User: The target is oncoprotein-induced transcript 3 protein-like, from Batoidea.

Target sequence, possibly a single domain: MSPAELRVVLLILGFLVTDSALGDPCDTHTVLDQPWRSTDCNCTKCTGGEWKGDKNLAVGWYRFNSSGGSKIPEMVVPQGCCCGKKSGWLNGPHPNVGEGEVTRTVCFSKDENPCEKNQEIRVKNCSGYFVYRLWPTTGNDSVYCT

Starting minibinder: NQRLQRLIRQEYRVQLRAIRQEARNASRRGRGGLSPQQQRQQRQRNKQELRQIQRQIQQVRAQQ

Here is the predicted structure of the unmutated complex.
């Protein structure tokens, strides 16, 4: 099947051709701008008691652009922060510009375990901001923190 | 890396201790709890301990 035939099939199915993965993720991504995603938040303080989660997050490229931060923290985040019962933090350094797109692990803090579960993601340095290829979290209560 | 994992767990324990101390301070105001100055000193000690652990984590990661 040629690339052109594949594109026509995907357009007919109504999916995927407009997915942000088709372009440079630095130019084409979804912006997440929820203030509650900040590590300075918990649900009592920021959402009136509502727990948040990323189980409904579509797979795609994202940029964080909130008052609470633009990066997933590189240090462990206590559970309850960013309004999540399991709080996601980046277990490793963000890439330099020259490293391109890299794989990193997000750990989710819960109870006495700073990495009760984890999720591999992709990260790219766009020279002044980061973009992340994210997957939906499992369950109702895991959040990618900022 | 077992040293990195131990340091991350240690960092998390200090964070959890600080959270529990703040909750205790909030519930005990006016009933034998810490003074505002003592609370500031407690927060500063926790902050200094976290910085030291975070530096060690950074050093271990730089060696990999």
């Amino acid at each position: 099947m040629s690339p052109a035939e594949l594109r026509v099939v995907l357009l007919i199915l109504g999916f995927l051709v407009t997915d942000s993965a088709l372009g440079d993720p630095c130019d084409t991504h979804t912006v997440l701008d929820q203030p509650w995603r900040s590590t300075d938040c918990n649900c009592t303080k920021c959402t009136g008691g509502e727990w948040k989660g990323d189980k409904n997050l579509a797979v795609g490229w994202y940029r964080f652009n909130s008052s609470g931060g633009s990066k997933i923290p590189e240090m462990v985040v206590p559970q309850g922060c960013c309004c999540g019962k399991k709080s996601g933090w980046l277990n490793g350094p963000h890439p330099n510009v020259g490293e391109g797109e890299v794989t990193r692990t997000v750990c989710f803090s819960k109870d006495e375990n700073p990495c009760e579960k984890n999720q591999e993601i992709r990260v790219k340095n766009c020279s002044g901001y980061f973009v992340y290829r994210l997957w939906p979290t499992t369950g109702n209560d895991s959040v990618y923190c900022t | 890396n077992q040293r990195l994992q131990r340091l991350i767990r240690q960092e998390y324990r200090v964070q959890l201790r600080a959270i529990r101390q703040e909750a205790r301070n909030a519930s005990r105001r006016g009933r034998g709890g810490l003074s505002p100055q003592q609370q500031r000193q407690q927060r500063q000690r926790n902050k200094q301990e976290l910085r030291q652990i975070q530096r060690q984590i950074q050093q271990v990661r730089a060696q990999q």

Expert: All structures and outcomes here are a model's predictions, not laboratory measurements.

User: The first step is I19V+K47R+Q54N+R61W. In the binder, I19 rests on target P78, K47 has no steady contact, Q54 grazes target M75, and R61 hydrogen-bonds to target N91. Is binding preserved, improved or reduced?

Expert: Improved, in the prediction, so this becomes the reference that new swaps build on. V19 keeps its contact, N54 settles against target M75, and W61 lies across target E74, N91, G92 and P93. Binder E11 gains a hydrogen bond to the target's V76 backbone. The broad indole may suit that loop surface, though this step isolates no swap.

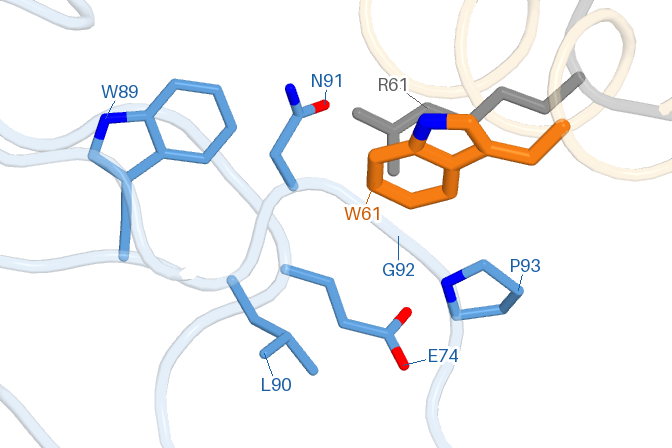
R61W near target E74 and N91 to P93, with the old side chain gray, the new one orange and target residues blue. Only one of the repeated predictions is pictured each time, with dashes for its possible hydrogen bonds; the text goes by what most predictions agree on, which may be fewer bonds.

User: Binder E11 touches target M75 and V76, while Q15 touches target P78, and both hydrogen-bond to the V76 backbone. Is E11V+Q15Y predicted to strengthen or weaken binding?

Expert: To weaken it greatly, leaving no reliable placement for the binder. Lost hydrogen bonds or the bulk of tyrosine could be responsible.

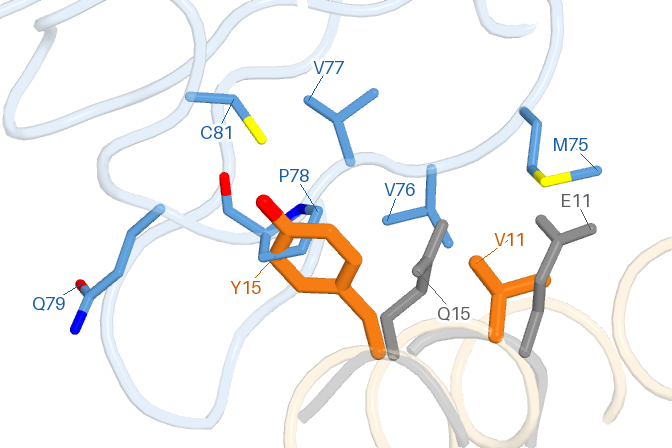
E11V+Q15Y overlaid on the earlier pose, near target M75, V76 and P78.

User: E11I+N54Y replaces two binder residues that touch target M75. Does it give the target a stronger partner?

Expert: No, a far weaker one is predicted, with an uncertain pose. Like valine, isoleucine cannot make E11's side-chain hydrogen bond, but the tyrosine may also contribute.

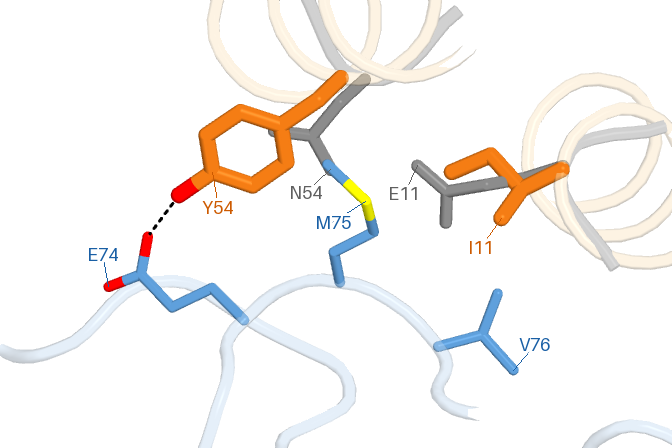
E11I+N54Y beside target E74, M75 and V76.

User: Binder Y12 nestles among target V76, S109 and D111 to P114, hydrogen-bonding to the D111 backbone, and L50 touches target M75. Would Y12E+L50E bind better or worse than the reference?

Expert: Far worse, by prediction, and no clear pose emerges. E12 would trade a ring for a negative charge beside the target's acidic D111 and E112, a plausible cost that cannot be separated from L50E.

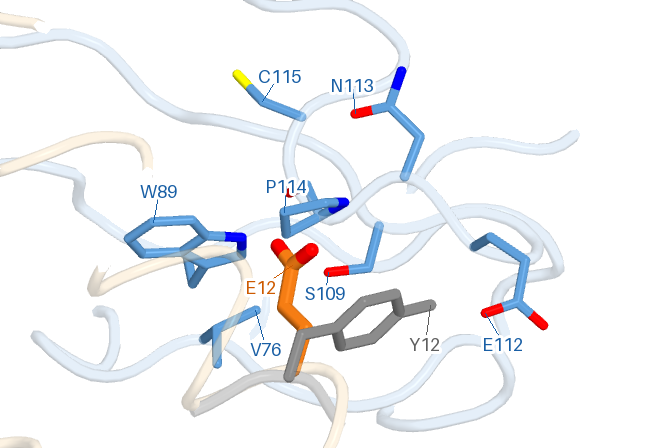
Y12E overlaid on the earlier pose, near target V76, S109 and E112 to P114.

User: Q15F alone replaces the glutamine that bonds to the target's V76 backbone. Any binding penalty?

Expert: Yes, a large predicted penalty. F15 touches target M75 and P78, but the hydrogen bond is gone and binder N54 loses contact with M75. The ring may be too bulky to let the helices sit closely.

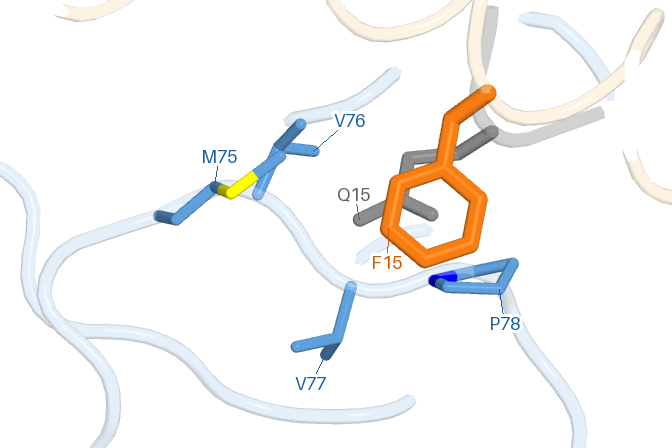
Q15F beside target M75 to P78.

User: Binder L16 only brushes target D111 and E112. Suppose L16E were present. Would this be a poorer binder?

Expert: Yes, much poorer in the model, which cannot place it with confidence. Repulsion from those acidic residues is conceivable, but so is a need for leucine's nonpolar side chain.

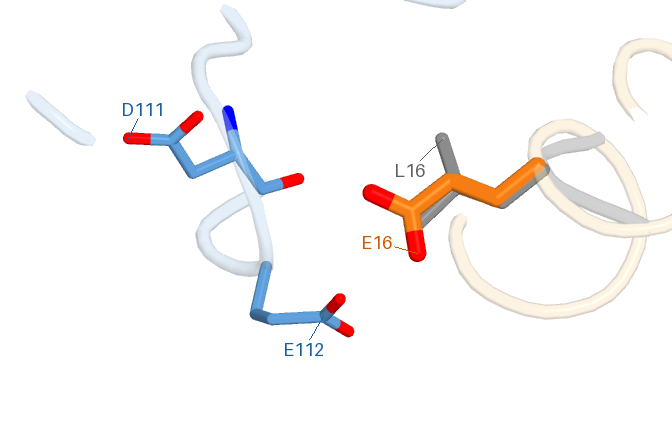
L16E overlaid on the earlier pose, near target D111 and E112.

User: L16N puts a neutral residue at that same light contact. Is binding preserved, improved or reduced?

Expert: Predicted binding is sharply reduced, again without a dependable pose. Charge alone therefore cannot explain both results. Position 16 seems to prefer a hydrophobic residue, although its sparse contacts do not account for so large an effect.

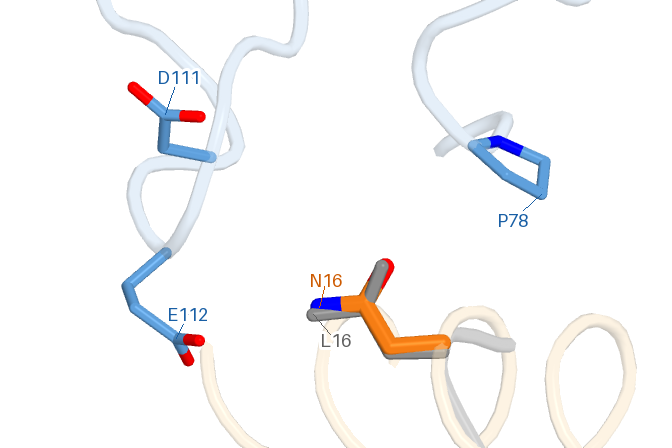
L16N overlaid on the earlier pose, near target P78, D111 and E112.

User: Q15A trims the side chain that reaches target P78 and the V76 backbone. Is it predicted to strengthen or weaken binding?

Expert: To strengthen it, and Q15A joins the reference. A15 gives up the hydrogen bond but still touches P78, while binder W61 gains a hydrogen bond to target N91. A small, helix-favoring residue probably fits here, suggesting that phenylalanine's problem is size.

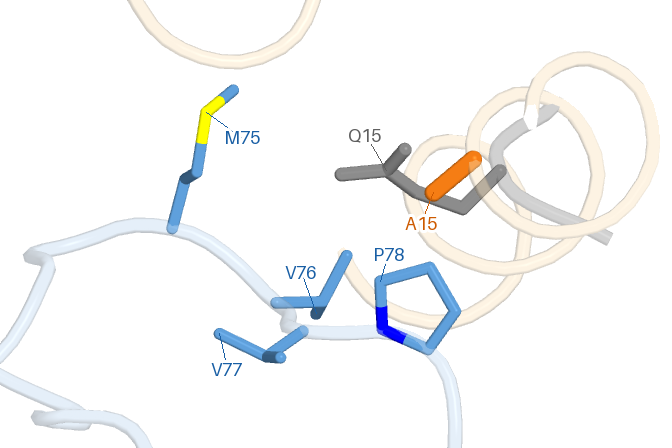
Q15A beside target M75 to P78.

User: Binder I8 sits against target W89 and P114, and A15 against target P78. Does I8V+A15I make a stronger partner?

Expert: No, a much weaker one, as modelled. V8 keeps both contacts and I15 touches target V76 and P78. However, binder V19 leaves P78, and binder E11 and N54 lose hydrogen bonds to the target backbone at V76 and E74. Isoleucine may wedge the helix away, though I8V could matter too.

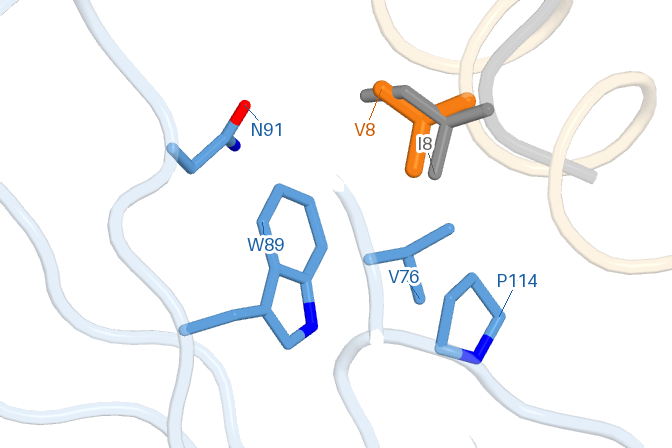
I8V near target W89 and P114.

User: I8H+Y12N+Q58K+W61L changes I8 and Y12, both on target P114, along with Q58, which hydrogen-bonds to target E74, and W61, on the target's N91 loop. Better or worse than the reference?

Expert: Far worse in the prediction, with no settled pose. Removing two aromatic rings and making position 8 more polar probably strips away much of the packing.

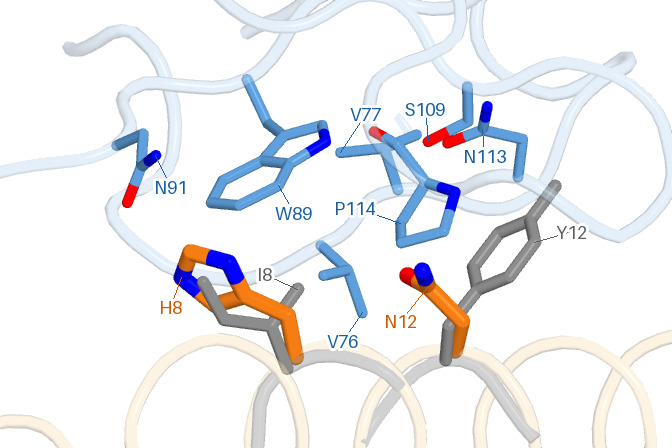
I8H+Y12N overlaid on the earlier pose, near target V76, W89 and P114.

User: Binder Y12 bonds to the target's D111 backbone, and A15 meets target P78. Any penalty from Y12F+A15V?

Expert: Yes, a heavy one is computed, and the binder's position is uncertain. Phenylalanine lacks tyrosine's hydrogen-bonding hydroxyl, and valine adds a branch where alanine fits. Either could explain it.

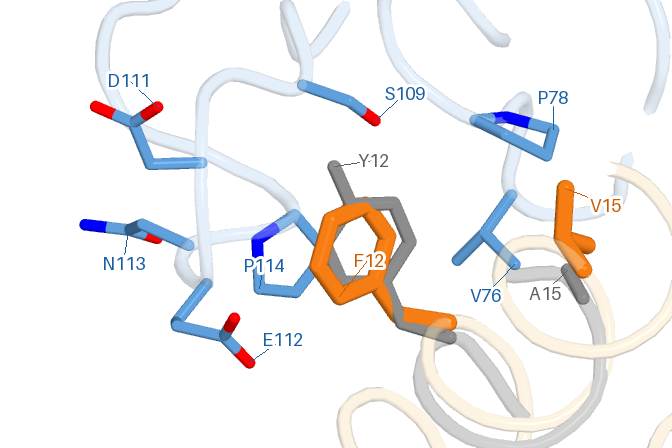
Y12F+A15V overlaid on the earlier pose, near target P78 and D111 to P114.

User: Binder I8 contacts target W89, E11 and Y12 bond to the target backbone, and R20 skims target E112. Would I8V+E11I+Y12E+R20Q make a poorer binder?

Expert: Yes, a far poorer one is expected, with no convincing pose. E11I and Y12E each recur from earlier losing steps, which suggests, without proving, that the original side chains matter.

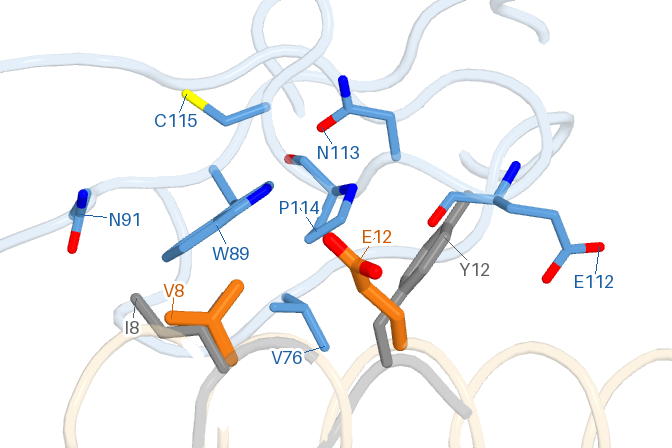
I8V+Y12E overlaid on the earlier pose, near target W89, E112 and P114.

User: Binder W61 covers target E74 and N91 to P93. Is binding preserved, improved or reduced when W61R restores the starting residue?

Expert: Reduced, according to the model. R61 hydrogen-bonds to target N91 and touches G92, but no longer covers E74 or P93. Binder E11, N54 and Q58 also lose hydrogen bonds, so the indole seems to steady the wider interface.

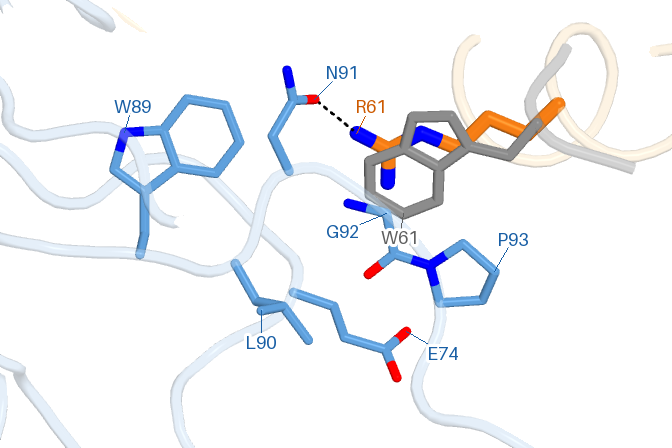
W61R beside target E74 and N91 to P93.

User: Binder N54 and Q58 both hydrogen-bond to target E74, N54 to its backbone, while R29 and Q48 make no lasting contact. Is R29Q+Q48R+N54E+Q58R predicted to strengthen or weaken binding?

Expert: To weaken it severely. E54 touches target M75 but lacks the backbone bond, R58 hardly reaches E74, and binder E11 and W61 lose hydrogen bonds. An acid so near E74 may be repelled, though no swap is isolated.

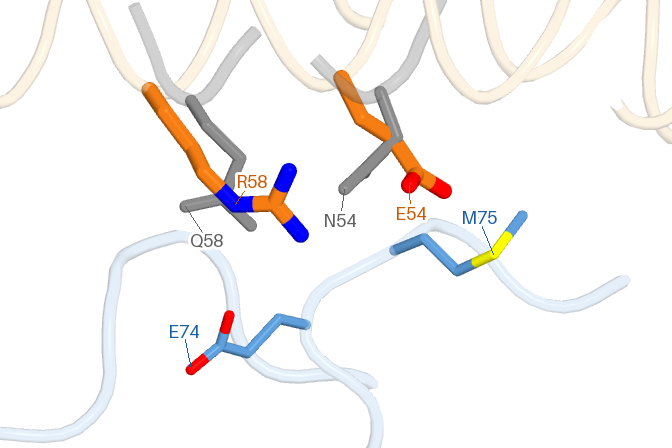
N54E+Q58R beside target E74 and M75.

User: I8E replaces the isoleucine lying against target W89 and P114. Does the target get a stronger partner?

Expert: No, a far weaker one in the prediction, with no trustworthy placement. Those two rings offer a largely nonpolar surface, where burying a charge is probably costly.

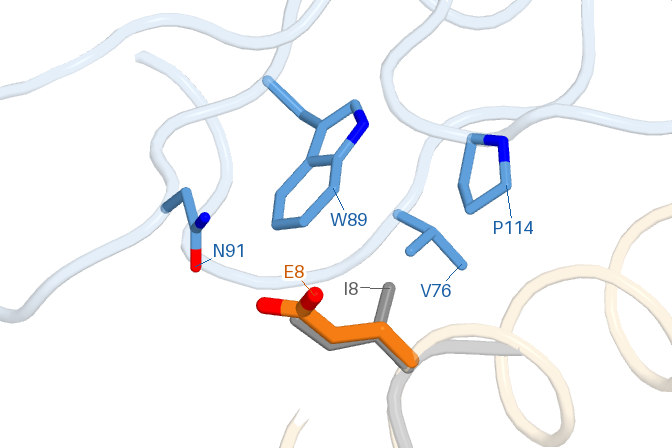
I8E overlaid on the earlier pose, near target W89 and P114.

User: In the current reference, L16 touches target P78 and Q58 hydrogen-bonds to target E74. Would L16M+Q58R bind better or worse?

Expert: Better, as predicted by the model, and this becomes the reference. M16 keeps a nonpolar contact with P78, and R58 lies against E74, forming a salt bridge. Charge pairing is a likely contributor, though methionine may share the credit. The bridge is absent when Q58R accompanies N54E, so its neighbors appear to matter.

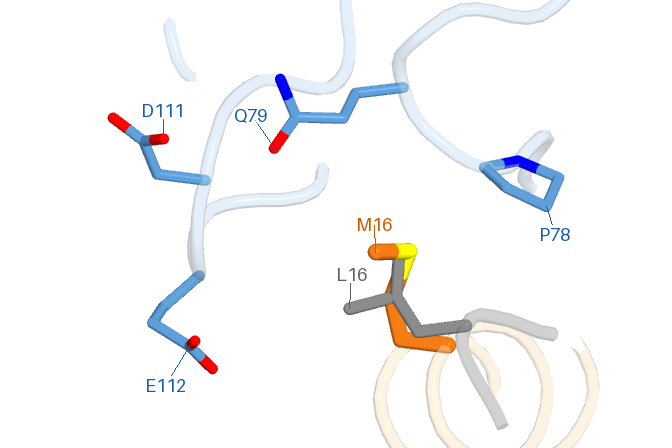
L16M near target P78, Q79, D111 and E112.

User: Binder I8 contacts target W89 and P114, M16 target P78, N54 the target's E74 backbone, and W61 its N91 loop. Any penalty from I8E+M16L+N54Q+W61R?

Expert: Yes, a steep predicted penalty, and the pose is unresolved. I8E and W61R each hurt alone, so they probably account for much of it.

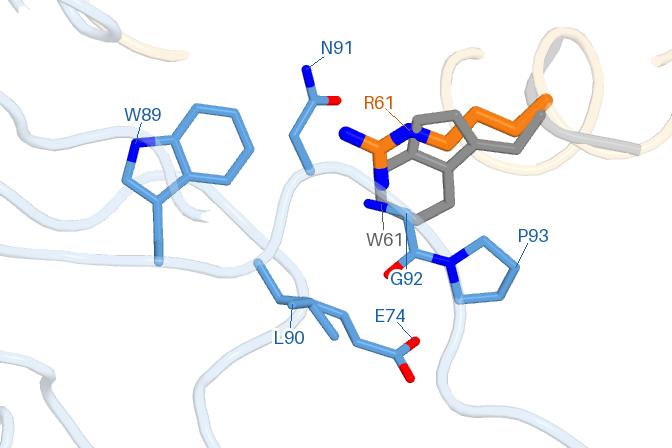
W61R overlaid on the earlier pose, near target E74 and N91 to P93.

User: Binder W61 still spans target E74 and N91 to P93. Suppose W61R were made alone, now with M16 and R58 present. Would the binder be poorer?

Expert: Yes, poorer in the model. R61 again holds only target N91 and G92, binder E11 and N54 lose their bonds to the target backbone, and R58 sits less snugly on E74. The salt bridge apparently cannot substitute for tryptophan's broad contact.

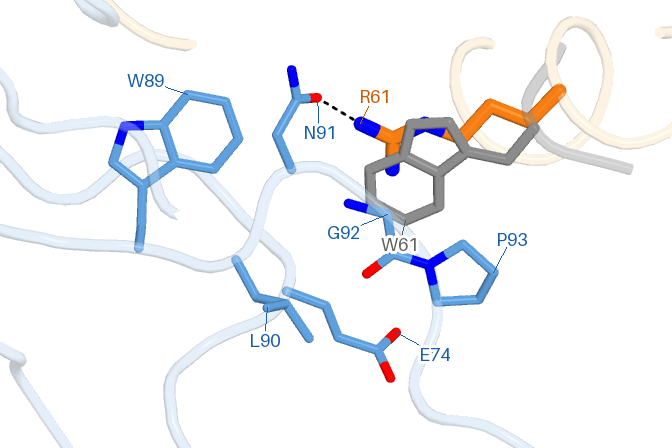
W61R among target E74 and W89 to P93.

User: Which design comes out best overall?

Expert: The one carrying Q15A+L16M+I19V+K47R+Q54N+Q58R+R61W. It is predicted to bind far better than the start, with a confidently modelled interface.

Final sequence: NQRLQRLIRQEYRVAMRAVRQEARNASRRGRGGLSPQQQRQQRQRNRQELRQINRQIRQVWAQQ

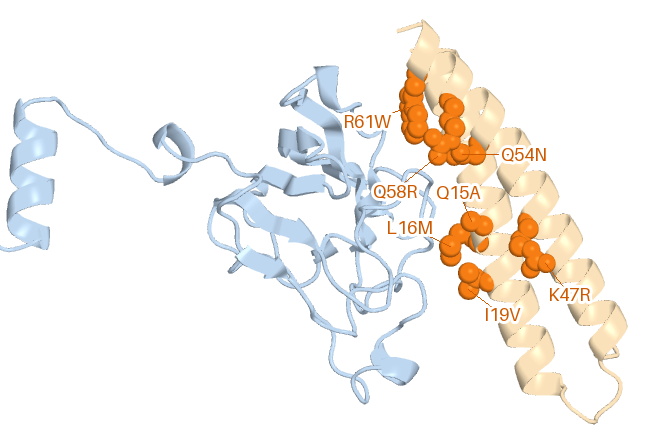
The final complex, with the target pale blue, the binder pale orange and side chains that differ from the start as orange spheres.

User: What does this target want from a binder?

Expert: On the binder's first helix, the predictions favor hydrophobic I8 against target W89 and P114, with E11 and Y12 hydrogen-bonding to the target backbone at V76 and D111. The case for E11 and Y12 rests on contacts and combined swaps. Around target P78, they favor a small residue at 15 and nonpolar ones at 16 and 19.

On the second helix, they favor tryptophan at 61 across target N91 to P93 and, less certainly, neutral N54 and positive R58 engaging target E74. They argue against a charge at 8, polar residues at 16, bulky hydrophobic side chains at 15, arginine at 61, and probably acids at 12 or 54, where the target is already acidic.